# Side-chain changes in a minibinder against the TonB C-terminal domain

Target, the C-terminal region of a TonB protein from the Gram-negative bacterium Algoriphagus: MTSCSNSGSSGSEEVFLLNQLDKQPEFEGGYEQFILYISEEVKKAPEGTFDGIEDKVFIDFIIDKEGSVSHVSLKNPLPSGAAKELKSILEKCPAWAPGQMNGKPVASFQTLPIKF

Starting minibinder, 66 residues: SKLTIEEIYKLLSDNRPVEWLKEQLGVLIERIENAKTEEERKRAERQAEGFIEWVEKIFKALLEQQ

Backbone model:
Amino acid sequence: MTSCSNSGSSGSEEVFLLNQLDKQPEFEGGYEQFILYISEEVKKAPEGTFDGIEDKVFIDFIIDKEGSVSHVSLKNPLPSGAAKELKSILEKCPAWAPGQMNGKPVASFQTLPIKF
Amino acid sequence: SKLTIEEIYKLLSDNRPVEWLKEQLGVLIERIENAKTEEERKRAERQAEGFIEWVEKIFKALLEQQ
């Protein structure tokens, strides 16, 4: 049973899985614009920070009901400097259109590939 | 044109957390198969279609990346 509590014994916001959503979250302009945003922000990082990173990186994160990204976790090992910069870039990204259930925005857990 | 489910499954297999995404699709398929009412089945079908379209958009974007 999903952890949707109405008693207040858990004060945390309910986070939905991809299979529970009626509509998946979307970045304005599509996933291409999300990848472009990341690529442009990576170029602003200190020189050398992302050197040698050429494969896809899988990220876990939450998109809340306002579309903000949080709880970023990198699934691929990266050097600590790169990991820190990438987490910051993701946490500062423009708001997404949030996922929906029954026509209402909800927080959702995401696992997505990125490349830069 | 549109990617098939098999093609999407193969694209997901090239990426490390693909098992989790495959599991999400499996849950949706079972939800369709086990629905107790037509309303539940139709909703699960729409959820599956939305999930597949979402995966398709993501992986098309990655394939078309320069």

The site centered on the target's strand residues Phe58 and Phe109 to Ile114. Beside them lay a largely polar stretch from Leu17 to Gln24, a helix bearing Tyr31, Glu32 and Ile35, and loops carrying Lys56 and Lys115. The binder met this surface with its second and third helices and the loop leading into helix 2.

All structures and outcomes described here were predicted by computation, and none has been tested experimentally. Each mutant was made from, and compared with, the best design up to that point, called the parent.

## Helix 3 and the target's strand

Introducing Gly26→Asp/Trp54→Asn/Leu62→Phe gave an improvement in predicted binding. In binder helix 3, Leu62 had rested against target Lys56 and Pro113. The larger phenylalanine kept those partners and also reached Tyr31, Ile114 and Lys115. Earlier in the same helix, Trp54 had covered target Leu18, Gln24 and Leu112, whereas Asn54 met only Gln24. Binder position 26, in helix 2, made no lasting contact as either residue.

The wider reach of the aromatic ring offered a plausible explanation, but the changes came together and none could be credited alone. All three were carried forward.

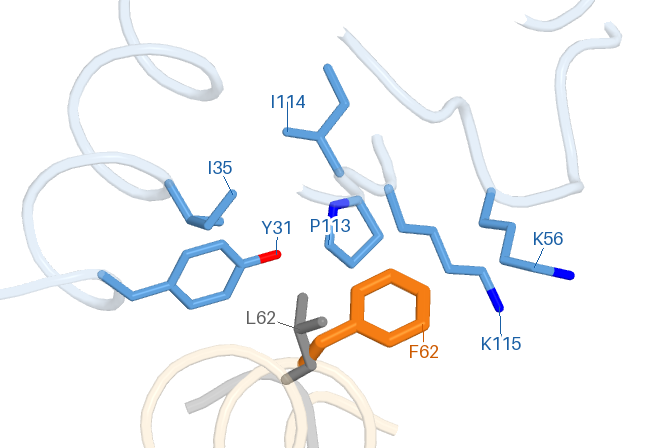
Leu62→Phe is shown with the old side chain in gray, the new one in orange, and target Tyr31, Ile35, Lys56, Pro113, Ile114 and Lys115 in blue. Dashes in these pictures mark polar contacts in a single prediction; the text goes by what most predictions agree on, which may be fewer bonds.

## The chain ends, helix 2 and the loop before it

The next change was Lys2→Ile, and predicted binding held about level. Neither side chain at this position near the binder's N-terminus engaged the target steadily, so trading a charge for a branched hydrocarbon probably had little to act on. The parent was retained.

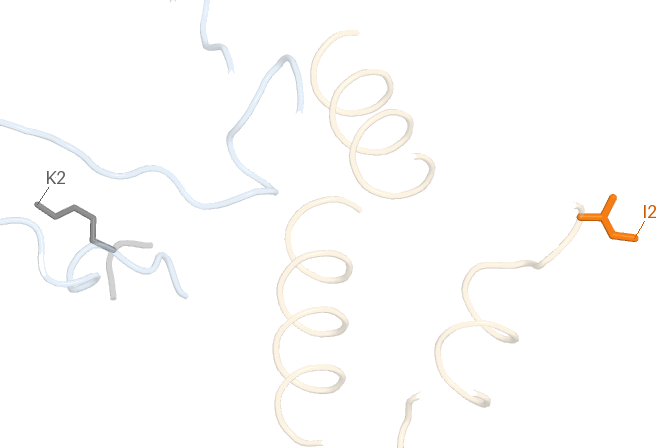
Lys2→Ile is shown with the old binder laid onto the new pose and no target residue near enough to draw.

For the mutant carrying Lys2→Tyr/Ile5→Leu/Arg31→Phe, computed association with the target was strongly disfavored relative to the parent. The binder could no longer be placed reliably, so only the old contacts offered clues. Binder Lys2 and Ile5, the latter in helix 1, had no steady partners on the target. Arg31, in helix 2, had hydrogen-bonded to target Asn19, including its backbone. A phenyl ring cannot supply such bonds, which made this change the likeliest cause, although it was not tested alone. The mutant was set aside.

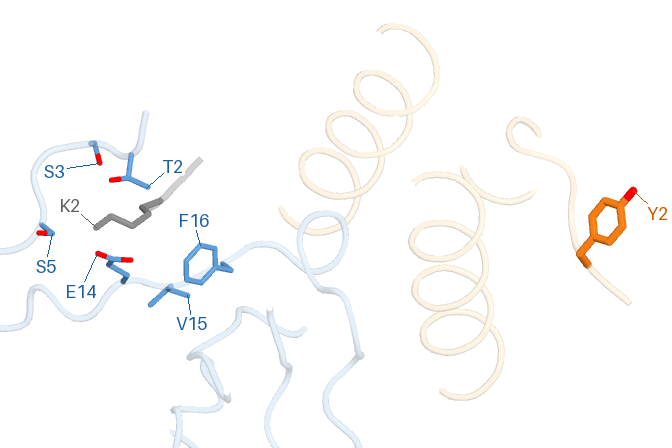
Lys2→Tyr is shown with the mutant laid onto the parent's pose, near target Thr2, Ser3, Ser5, Glu14, Val15 and Phe16.

With Trp20→Met, the binder was predicted to bind more readily. The tryptophan in helix 2 had lain against target Leu17, Phe109 and Thr111, and methionine kept only Thr111. Nearby, the backbone of binder Pro17 gained a hydrogen bond to target Lys75, while at the far end binder Glu64 came close to the similarly charged target Glu32. A slimmer, more flexible side chain may have let the neighboring loop settle better, a reminder that touching more of the target need not mean a better fit. Met20 was carried forward.

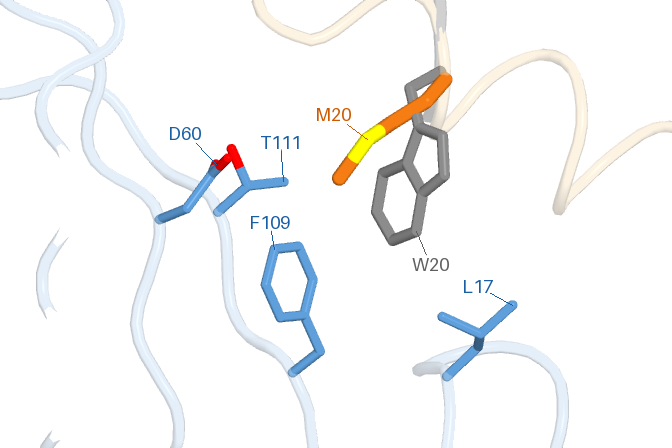
Trp20→Met is shown with target Leu17, Asp60, Phe109 and Thr111.

For modelled binding, Gln66→Asp was essentially inconsequential. The binder's last residue had only grazed target Lys115, and aspartate formed no stable contact despite its complementary charge. Binder Glu64 also ceased to sit near target Glu32, without evident benefit. The parent kept Gln66.

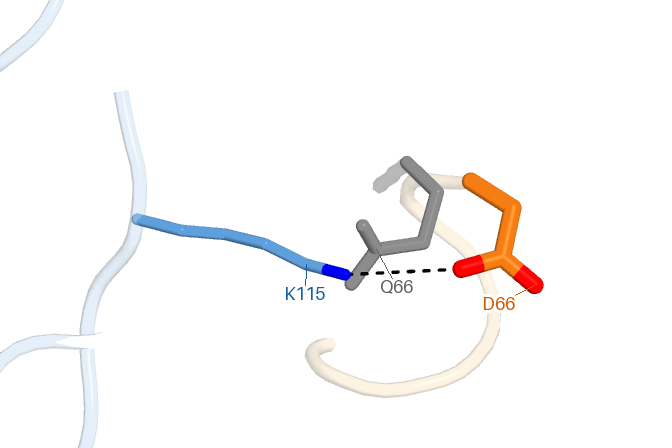
Gln66→Asp is shown with target Lys115.

After Pro17→Glu, predicted affinity improved. In the loop before helix 2, proline had leaned on target Phe58 and Lys75 and hydrogen-bonded to the lysine through its backbone. Glutamate still lay against both, but formed its hydrogen bond with target Asn76 instead. Its methylene groups could cover an aromatic ring while its carboxylate reached a polar partner, and the nearby lysine may have favored a negative charge. This mutant became the parent.

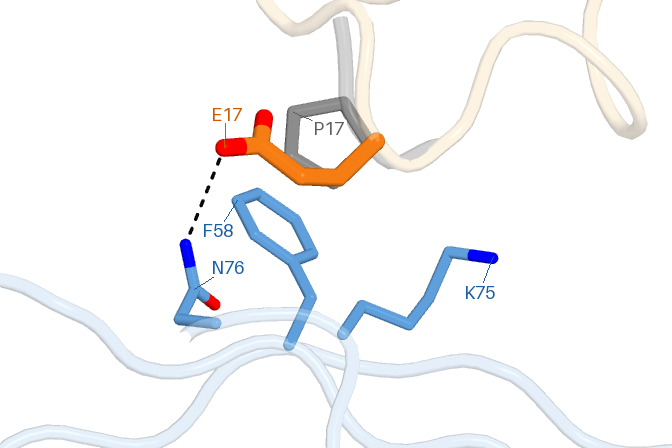
Pro17→Glu is shown with target Phe58, Lys75 and Asn76.

## Around target Leu18 and Asn19

Introducing Phe51→His produced a large decline in predicted binding. Phe51, in binder helix 3, had pressed against target Leu18 and Asn19, which the smaller, more polar histidine only brushed. Binder Glu17 also lost its hold on target Lys75 and Asn76, and binder Gln24 left target Leu17. A new hydrogen bond from binder Asn54 to target Gln24 and a salt bridge from binder Lys57 to target Glu26 did not compensate. The phenyl ring therefore seemed to help seat the binder as a whole, and it was retained.

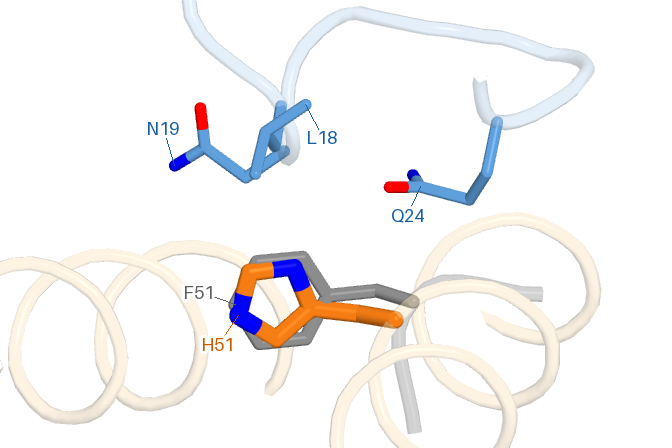
Phe51→His is shown with target Leu18, Asn19 and Gln24.

The change examined next was Leu28→Lys, and computed binding worsened sharply. Leu28, in binder helix 2, had lain against target Asn19, and the mutant had no dependable bound arrangement. Lysine probably put a charge where close packing would strip away its water, a cost that leucine does not pay. The parent stood.

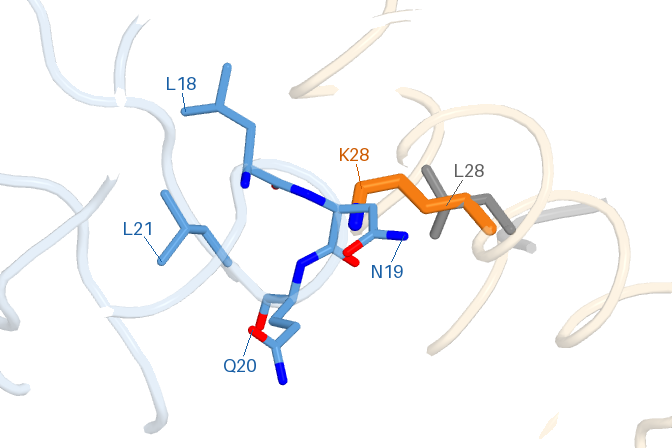
Leu28→Lys is shown with the mutant laid onto the parent's pose, beside target Leu18, Asn19, Gln20 and Leu21.

For the binder carrying Leu28→Phe/Asn54→Asp, predicted association was much less favorable than for the parent, and its position on the target was uncertain. In the parent, binder Leu28 met target Asn19 and binder Asn54 met target Gln24. The rigid ring might have crowded the first contact, or the carboxylate might have been poorly accommodated at the second. These possibilities could not be separated, and neither change was kept.

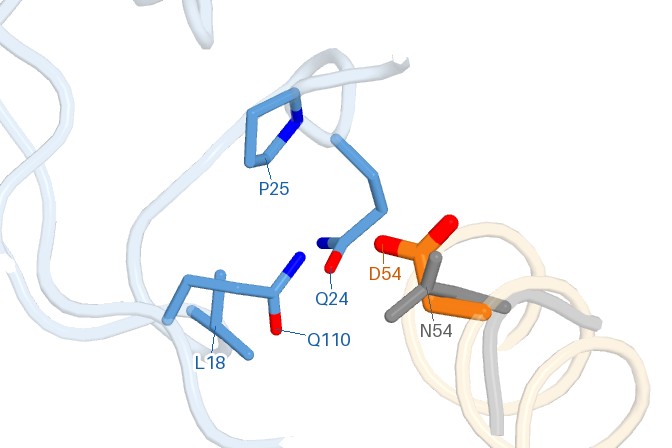
Asn54→Asp is shown with the mutant laid onto the parent's pose, beside target Leu18, Gln24, Pro25 and Gln110.

## Around target Phe58 and Thr111

With Glu17→Ile/Glu64→Tyr, the mutant was expected to bind less readily. In the binder loop, isoleucine gave up target Lys75 and Asn76 and lay against Phe58, Thr111, Leu112 and Pro113. In helix 3, Tyr64 removed the like-charge pairing with target Glu32 but found no steady partner.

Elsewhere, binder Asn54 gained hydrogen bonds to target Gln24 and Tyr31, but binder Val18 lost target Phe58, and binder Ile58 and Phe59 lost target Pro113. Isoleucine may thus have made its hydrophobic contacts at its neighbors' expense. The parent was kept.

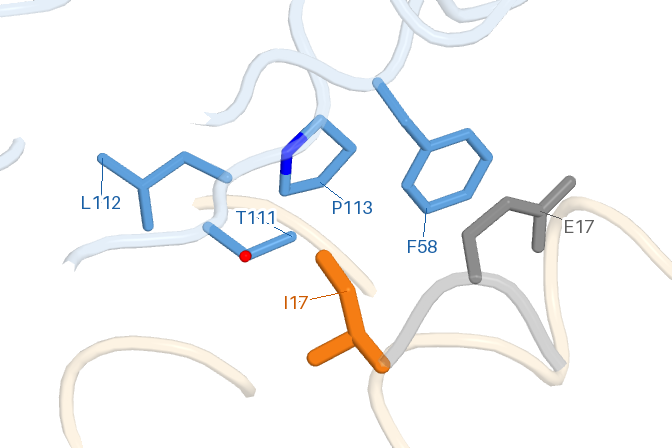
Glu17→Ile is shown with the old binder laid onto the new pose, beside target Phe58, Thr111, Leu112 and Pro113.

For predicted binding, Glu17→Asp/Met20→Phe was harmful. Aspartate preserved the charge and the contact with target Phe58 but, being a methylene shorter, apparently could not reach Lys75 and Asn76. Binder Phe20 rested on target Thr111, whereas Met20 in this parent only skimmed Asp60 and Thr111. Lost reach at position 17 or the return of an aromatic ring at position 20 could each explain the decline. Both changes were dropped.

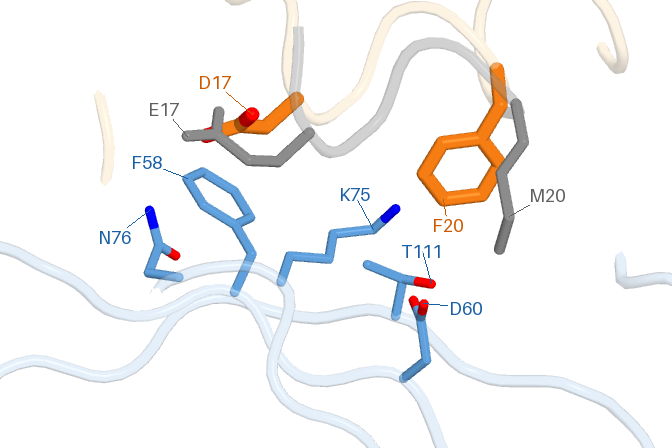
Glu17→Asp/Met20→Phe is shown with target Phe58, Asp60, Lys75, Asn76 and Thr111.

## The target's stretch from Leu17 to Gln24

Introducing Gly50→Thr brought no appreciable shift in computed binding. Glycine in binder helix 3 had lightly touched target Gln24, and threonine added equally faint contacts with Leu21 and Asp22. There seemed to be room for a small side chain but little reward for it, and Gly50 stayed.

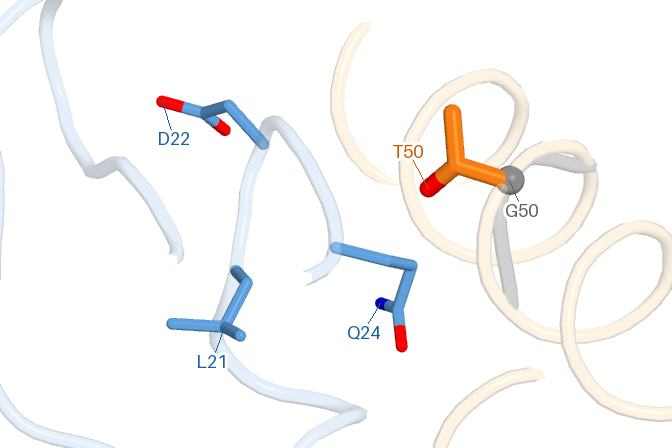
Gly50→Thr is shown with target Leu21, Asp22 and Gln24.

The next mutant carried Gln24→Thr in binder helix 2, and predicted binding worsened. Glutamine had lain along target Leu17 and Asn19 and hydrogen-bonded to the backbone of Leu18 and Asn19. Threonine touched Leu18 and Asn19 without those bonds, presumably because it was too short. Binder Met20 and Val27 gained packing, but binder Glu17 lost its bond to target Asn76, and binder Phe51 lost target Asn19. The glutamine was retained.

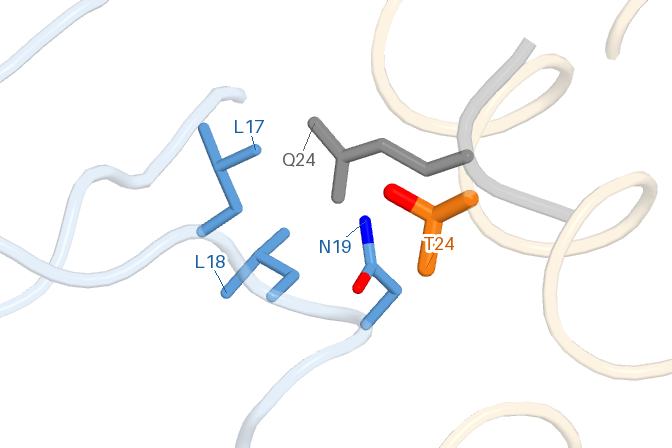
Binder Gln24→Thr is shown with target Leu17, Leu18 and Asn19.

## The strand surface and its borders

With Asn15→Tyr, the binder was modelled as binding more readily. This loop position had contacted only target Phe58, and tyrosine extended the contact to Lys56. A broad ring can lie against both an aromatic neighbor and the hydrocarbon part of a lysine while leaving its hydroxyl in water, which probably suited this spot. Tyr15 was carried forward.

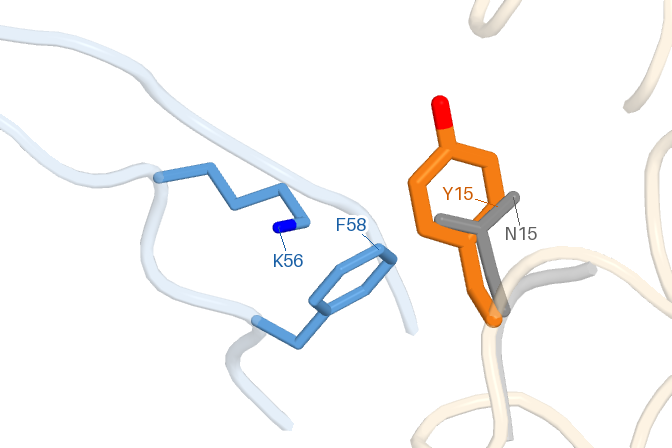
Asn15→Tyr is shown with target Lys56 and Phe58.

For predicted binding, Gln47→Leu made little difference. Glutamine in binder helix 3 had hydrogen-bonded to target Asp22 and the backbone of Gln20, whereas leucine merely skirted Asn19 to Asp22. Binder Arg31 lost its bond to the target Asn19 backbone, binder Arg43 its bond to target Asn102, and binder Ile58 its contact with target Pro113. The contacts did not explain why these losses were tolerated. The parent was unchanged.

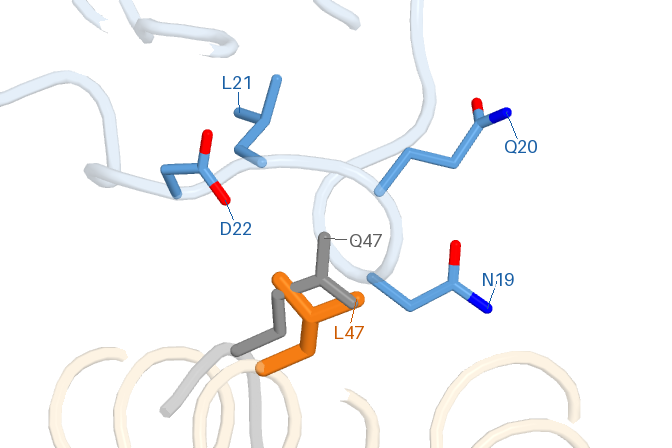
Gln47→Leu is shown with target Asn19, Gln20, Leu21 and Asp22.

After Leu21→Tyr/Ile58→Met, computed affinity improved. In binder helix 2, Leu21 had rested on target Thr111. Tyrosine kept that contact, reached Leu18 and hydrogen-bonded to the Thr111 backbone. In helix 3, Met58 met the same target residues as isoleucine had: Tyr31, Leu112 and Pro113. Binder Met20 also settled onto target Thr111, and binder Asn54 gained packing and a hydrogen bond with target Tyr31. Tyrosine's combination of ring and hydroxyl was the most visible difference, but methionine's flexibility may also have contributed. Both changes were kept.

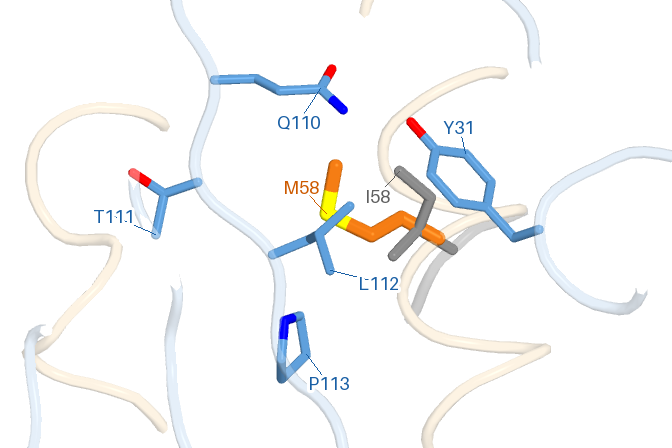
Ile58→Met is shown with target Tyr31, Gln110, Thr111, Leu112 and Pro113.

## The whole interface

This last mutant was the best design overall, with predicted binding far better than that of the start and a confidently modelled interface. It carried Asn15→Tyr/Pro17→Glu/Trp20→Met/Leu21→Tyr/Gly26→Asp/Trp54→Asn/Ile58→Met/Leu62→Phe.

Final sequence: SKLTIEEIYKLLSDYREVEMYKEQLDVLIERIENAKTEEERKRAERQAEGFIENVEKMFKAFLEQQ

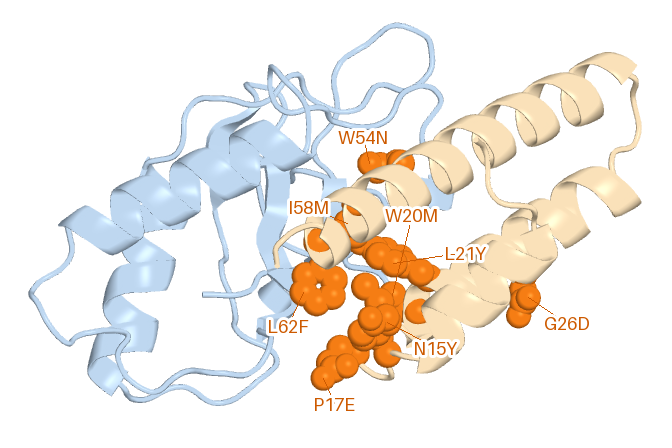
The final complex is shown with the target in pale blue, the binder in pale orange, and side chains that differ from the start as orange spheres.

Around target Leu18 and Asn19, the predictions favored a binder with a phenyl ring at position 51, a leucine at 28, and an amide at 24 long enough to reach the target backbone. Near target Phe58, they favored tyrosine at binder position 15, glutamate at 17, and flexible methionine over tryptophan at 20. Along the target's strand from Thr111 onward and beside its Tyr31, the preferred binder offered Tyr21, Asn54, Met58 and Phe62, although these were supported only as parts of combined changes.

The predictions argued against histidine at binder position 51, lysine at 28 and threonine at 24. Less directly, they also argued against aromatic rings at 28 or 31, aspartate at 54, and isoleucine or aspartate at 17. Single changes at the chain ends and at positions 47 and 50 offered no clear gain. Overall, they favored packing over the target's strand surface with side chains that left the seating on Leu18 and Asn19 intact.